The binder covers a surface of 6-phosphogluconolactonase from Bacteroidota formed by the enzyme's N-terminal strand, the helix that follows it and a nearby glycine- and serine-rich loop. Every structure and binding effect described here is a computational prediction, not a measurement.

Target sequence: MKITIGDTVEETLENTARYFVDTAVRNIDKKGSFSVALSGGSSPKKVYEILASKYAMALDWKKVHFFFGDERYVPQDHADSNYLMAKKTLFTPLAIHPSQVYAVDTSLEPAAAAAAYTQTIEKFFNGEKSALI

Starting minibinder: SERRRIPGLASPDRPSILLMVVTDADTGEVTSFLSREPDPDAPPPNATIETPLGRRIVLRGHPETGELEIELIDR

Predicted structure:
């Protein structure tokens, strides 16, 4: 585990945004894509705003695939939805295509939604490993 | 699991800390970003944060020493 400490909140958010960009650029250069799991909350929101503004031209955003590490059990258009927050602050400003975003299906019962999302993740990553055709 | 202790971040006069956790799925490396400046929108120092791939970050404040303990748990 690596730990980076900023003196201010703004410096810490900026350090996080730079790490994201540097990691994305390296993965795109070496692998042709970058995959990231997003989280909710006010601090990730602030990082997304920095990415969508300051770093909008810093990498090829068409090569990024977005997943969610957690999601609230609410409709995707609900104020508490991590998907909605990311859509407003990151996807829409960067014109991210819906095929790049792997959202949780919150219309299902909680256990079914979790199982379907696990299958979505496995299909995406195992498709490359298993070379599913 | 992996554990780190950081002096001066868990004092009684700090209401919340900023913590951003990023996991590199290819290497499994976890990087944590912290601020010395308190952030009232951030979780309290005694919290559990779930990360992708079934791992967790556990935060424990130690008021007696003023240390913040960060533990990465793989299970």

At the start, binder residues 30 to 34 pair with the target's N-terminal strand through backbone hydrogen bonds, while binder Met20, Val22 and Phe33 rest against the helix. Each design modifies the best design so far, and its substitutions carry forward only if it takes that place.

Met20Glu with Val22Thr is computed to be strongly unfavorable. In the binder's second strand, Met20 packs against target Thr16, Ser43, Pro44 and Val47, and Val22 against target Tyr19. The variant has no reliable binding mode. Putting a charge into a largely nonpolar patch is a likely cost, though the two changes cannot be separated.

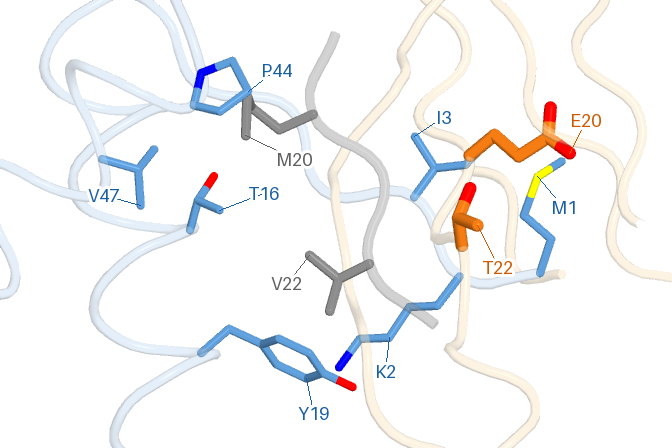
Met20Glu and Val22Thr near target Thr16, Tyr19, Pro44 and Val47, with old side chains gray, new ones orange and target residues blue. Only one of the repeated predictions is pictured each time, with dashes for its possible hydrogen bonds; the discussion ignores those that don't recur across predictions.

Pro52Leu is predicted to impair binding severely. Pro52, in the fourth strand, only grazes target Gly69, so its contacts do not explain why the complex becomes uncertain. Proline's rigidity may matter to the binder's own shape.

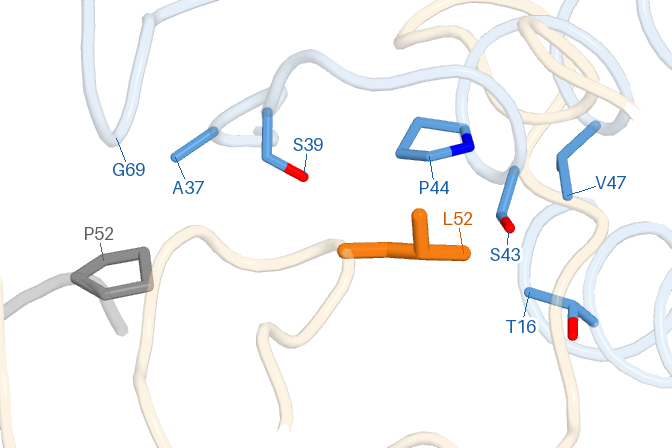
Pro52Leu with target Ser39, Ser43, Pro44 and Gly69.

Met20Phe with Ala25Pro gives a better predicted binder, and both substitutions are kept. Phe20 retains methionine's partners and adds target Leu13, suggesting that the ring fills the patch more fully. Loop residue 25, previously without a steady partner, now touches target Thr23 and Ser130, and binder Asp24 and Asp26 gain salt bridges to target Arg26. Either substitution could be responsible.

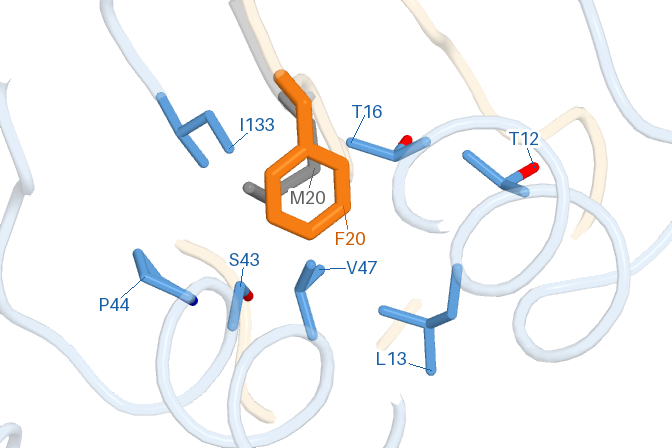
Met20Phe among target Leu13, Thr16, Pro44 and Val47.

Ile6Arg, Glu29Asp and Asp39Ser together are predicted to be very damaging, and leave no dependable pose. Binder Ile6 lies against target Ile3 and Ile5, an awkward setting for a charge. Glu29 and Asp39 form salt bridges with target Lys2 and Lys46, respectively, which a shorter acid might strain and serine cannot make.

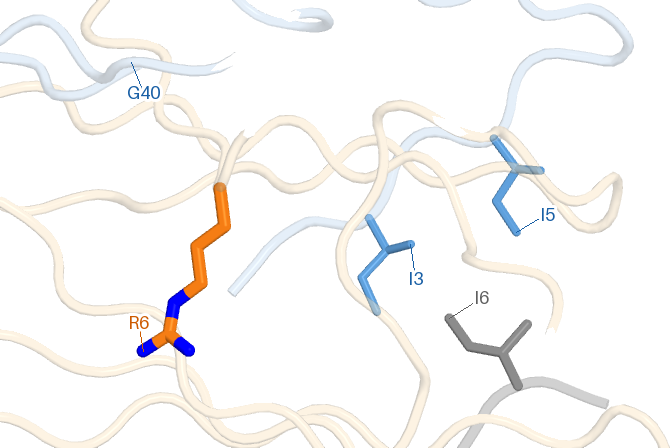
Ile6Arg beside target Ile3 and Ile5.

Pro25Glu with Ser35His makes a far poorer predicted binder, whose placement is uncertain. Pro25 contacts target Thr23 and Ser130 and may stiffen its loop. Binder Ser35 hydrogen-bonds to the backbone of target Thr8 and Val9, in a space that may be too tight for histidine.

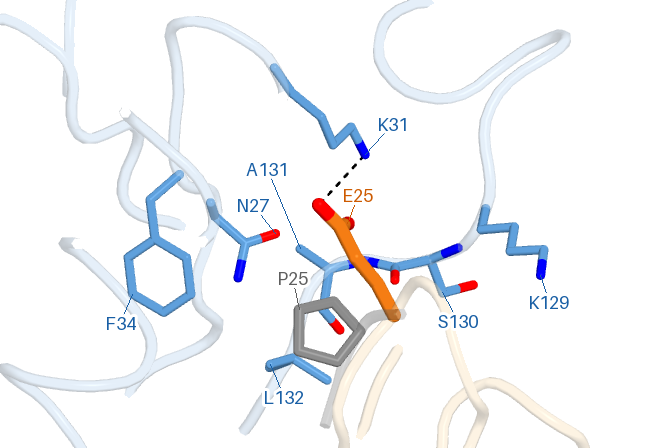
Pro25Glu near target Lys31, Phe34 and Ser130.

Thr31Gln, Ser32Val and Ile49Val are predicted to be helpful as a set, and carry forward. In the pairing strand, Gln31 keeps the contact with target Lys2 and also reaches target Tyr19. Val32 preserves the backbone bonds to target Lys2 and Thr4 while adding packing against Met1 and Ile3, as suits a nonpolar, strand-favoring residue. Position 49 has no steady target contact either way. Binder Asp24 gains a hydrogen bond to target Tyr19, while Pro25 leaves target Ser130.

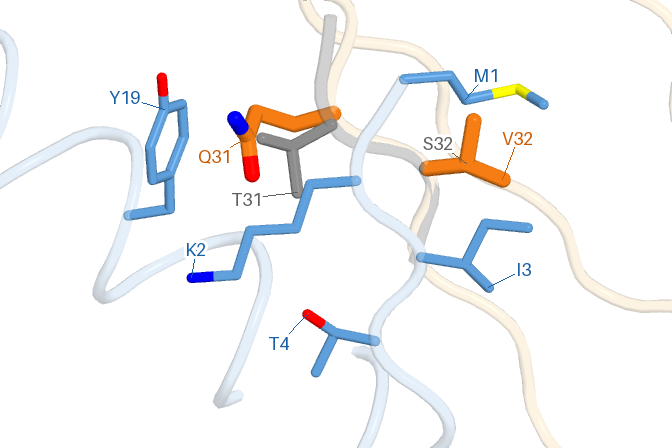
Ser32Val and Thr31Gln with target Met1, Lys2, Ile3, Thr4 and Tyr19.

Val22Gln with Phe33His is predicted to be very harmful, with no credible complex emerging. Both original residues touch target Tyr19, and Phe33 also covers target Thr4, Asn15 and Thr16. Making both more polar may weaken the packing where the target's strand meets its helix.

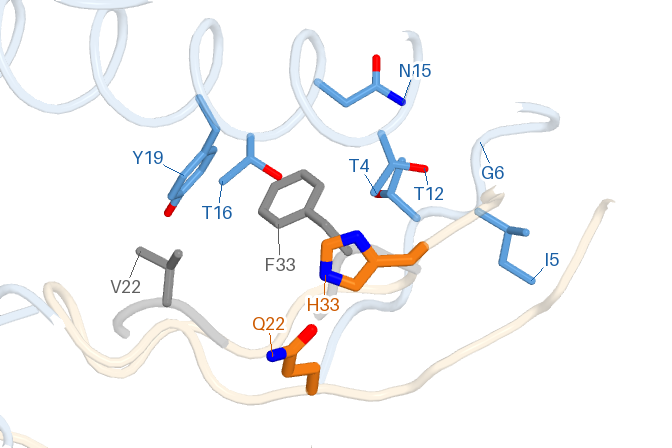
Phe33His and Val22Gln near target Thr4, Asn15, Thr16 and Tyr19.

Val22Gln alone is also computed to be highly unfavorable. The binder again lacks a reliable pose, even with Phe33 intact. In this sequence, glutamine apparently cannot stand in for the valine against target Tyr19.

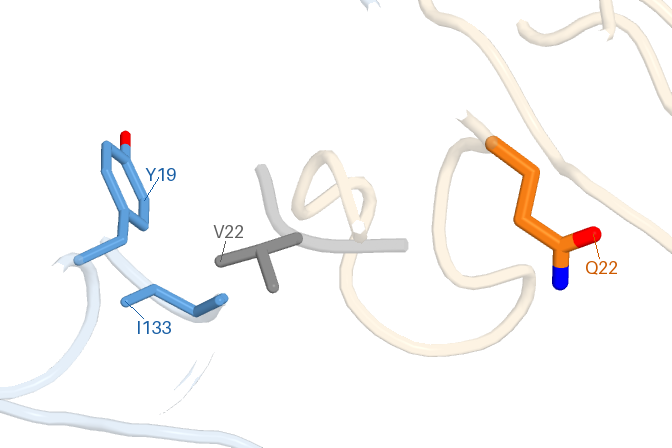
Val22Gln with target Tyr19 and Ile133.

Asp24Tyr, Leu34Phe and Asp41Phe are predicted to impair binding greatly, leaving the pose unresolved. The aromatic replacements remove acids that pair with target Arg26 and Lys46. Leu34 bonds through its backbone to target Thr4, Gly6 and Thr12, and a bulkier neighbor to those bonds might disturb them.

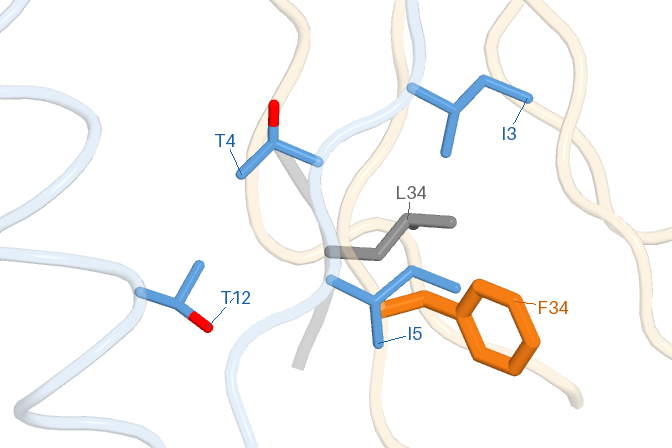
Leu34Phe beside target Ile3, Thr4, Ile5 and Thr12.

With Phe20Trp, Gln31Glu and Ile57Glu, the design is a much poorer predicted binder and has no settled position. Tryptophan may overfill the patch around target Leu13 and Val47. The glutamates add charge at Gln31, which touches target Lys2 and Tyr19, and at Ile57, which scarcely reaches target Met1.

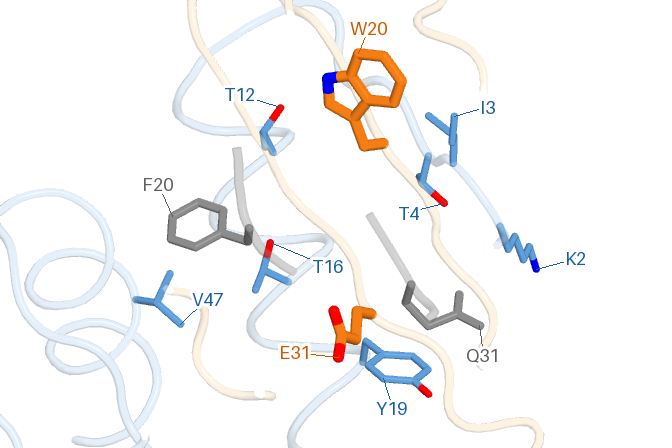
Phe20Trp and Gln31Glu with target Lys2, Thr16, Tyr19 and Val47.

Leu19Met, Val22Gln and Leu34Ile are predicted to be advantageous together, and all are retained. Position 19, formerly without steady contact, now hydrogen-bonds through its backbone to target Ser42. Gln22 still packs on target Tyr19 and bonds to the backbone of target Thr16, while Ile34 keeps leucine's backbone bonds. Binder Val21 and Val49 gain contact with target Gly40, and Val49 with Gly41 too. The salt bridges to target Lys46 disappear, as does Phe20's contact with target Ser43. Since Val22Gln was damaging alone, its effect evidently depends on one or both companions, perhaps through a reseating of the second strand.

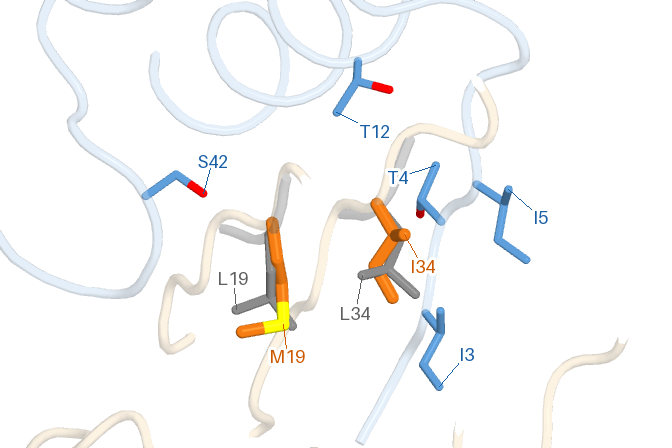
Leu34Ile and Leu19Met with target Thr4, Ile5, Thr12 and Ser42.

Val30Leu is predicted to be severely damaging. Val30 makes a backbone bond to target Lys2, whereas Leu30 has no steady contact and the binder shifts. Valine's stronger preference for strands may help secure this end of the pairing.

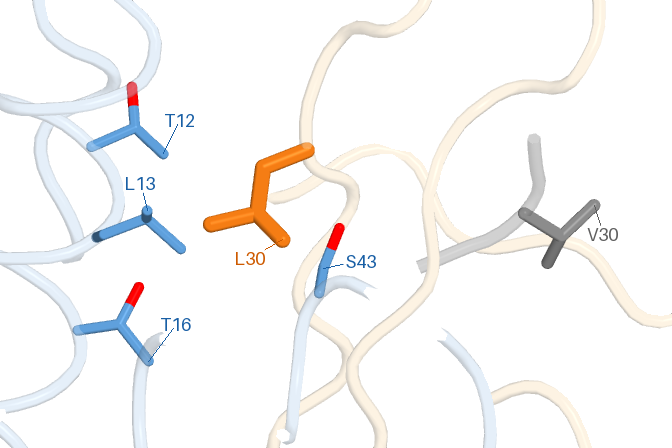
Val30Leu with target Thr12, Leu13, Thr16 and Ser43.

Val32Tyr, Ile34Leu and Arg36Lys are computed to be very unfavorable, and no trustworthy pose remains. Tyrosine may be too large for Val32's place against target Met1 and Ile3. Leucine served at position 34 earlier, though with different neighbors. Lysine keeps Arg36's charge but may not reproduce its packing on target Ile5 and salt bridge to target Asp7.

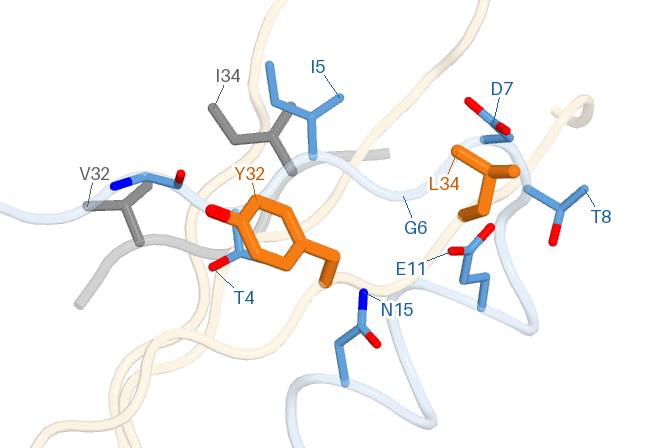
Val32Tyr and Ile34Leu along target Ile3, Thr4, Ile5 and Gly6.

Val32Phe with Asp39Ser is predicted to harm binding badly. The binder moves, position 32 loses its packing and its backbone bonds to target Lys2 and Thr4, and position 39 leaves target Val9. Contacts from binder Ile6, Glu37 and Val49 are lost too. A ring at 32 may disrupt the pairing, but Asp39Ser also appeared in an earlier poor design and could share the blame.

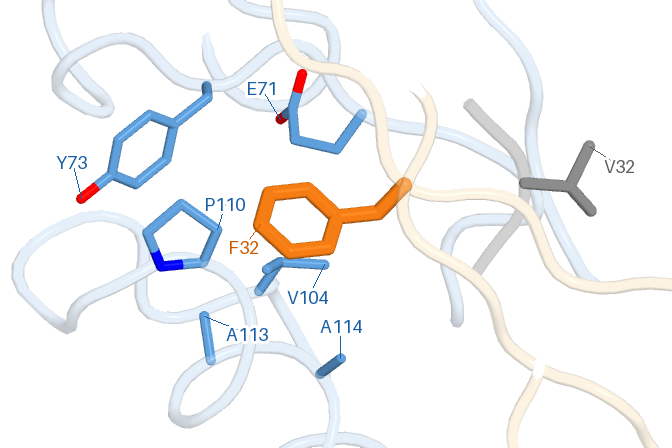
Val32Phe with target Glu71, Tyr73, Val104 and Pro110.

Phe20Tyr yields a far poorer predicted binder with no well-defined complex. Phe20 nestles among target Thr12, Leu13, Thr16, Ser42, Pro44 and Val47. The only addition is a hydroxyl, which suggests that this site lacks either room or a hydrogen-bond partner for it.

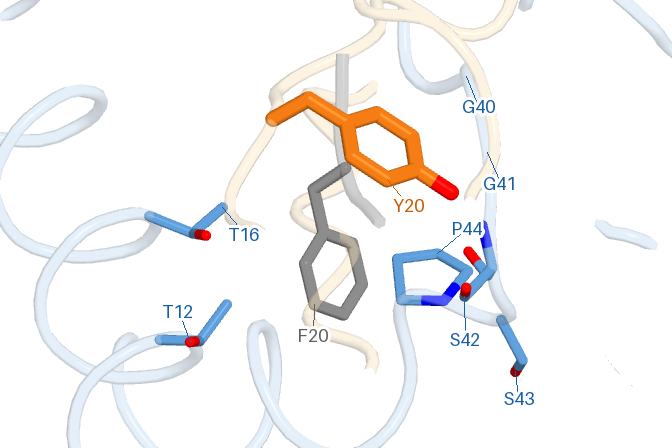
Phe20Tyr near target Thr12, Thr16, Ser42 and Pro44.

Glu29Thr with Leu72Lys is predicted to be strongly harmful, leaving the binder's position in doubt. Both original residues pack against target Met1. Lysine may suit that nonpolar side chain poorly, or unsettle the binder's sixth strand.

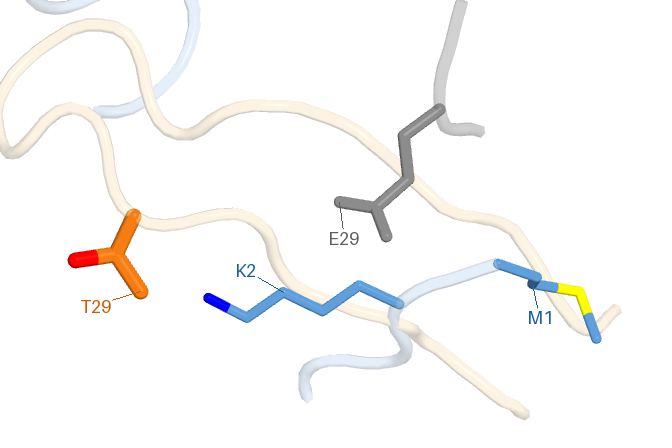
Glu29Thr beside target Met1 and Lys2.

Thr51Val is predicted to improve binding and is kept. Neither residue steadily touches the target, although nearby binder Leu53 gains contact with target Ala131. The benefit seems indirect, perhaps because exchanging a hydroxyl for a methyl steadies the fourth strand.

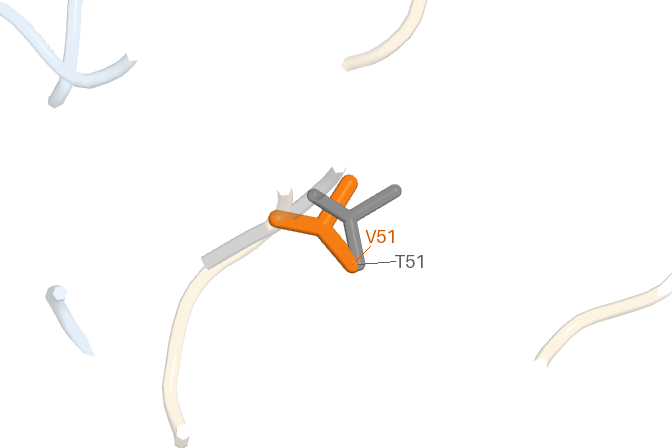
Thr51Val, with no target residue close enough to be drawn.

This design is the best overall, a far better predicted binder than the start, with a confidently modelled interface. It carries Leu19Met, Met20Phe, Val22Gln, Ala25Pro, Thr31Gln, Ser32Val, Leu34Ile, Ile49Val and Thr51Val.

Final sequence: SERRRIPGLASPDRPSILMFVQTDPDTGEVQVFISREPDPDAPPPNATVEVPLGRRIVLRGHPETGELEIELIDR

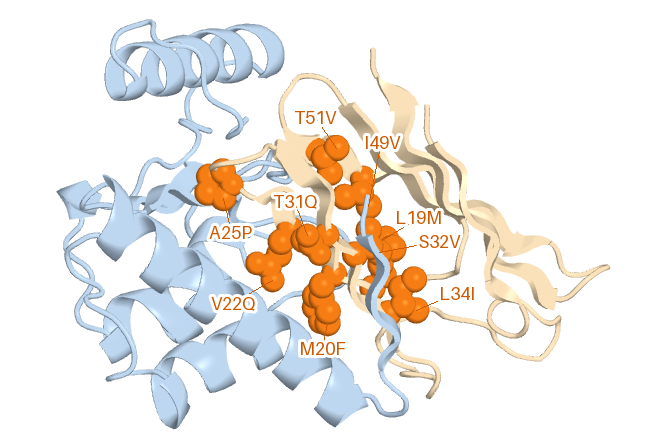
The final complex, with the target pale blue, the binder pale orange and side chains that differ from the start as orange spheres.

Against this target, the predictions favor a binder strand paired along the target's N-terminal strand, with valine at binder positions 30 and 32 and an aliphatic residue at 34. They favor phenylalanine at 20, between the target's helix and its Pro44 and Val47. The best design also keeps Phe33 against the helix, nonpolar Ile6 and Leu72 along the target's N-terminal residues, and backbone bonds from positions 19 and 21 to target Ser42 and Gly40. At the rim, binder Asp24, Asp26 and Arg36 meet opposite charges. Pro52 and Val51 are favored despite little direct contact from either when they were tested.

The predictions argue against tyrosine at 20, leucine at 30, and glutamine at 22 without its accompanying changes. Less directly, because they came only in combinations, they discourage tryptophan at 20, aromatic residues at 32 and new charges on the nonpolar contacts.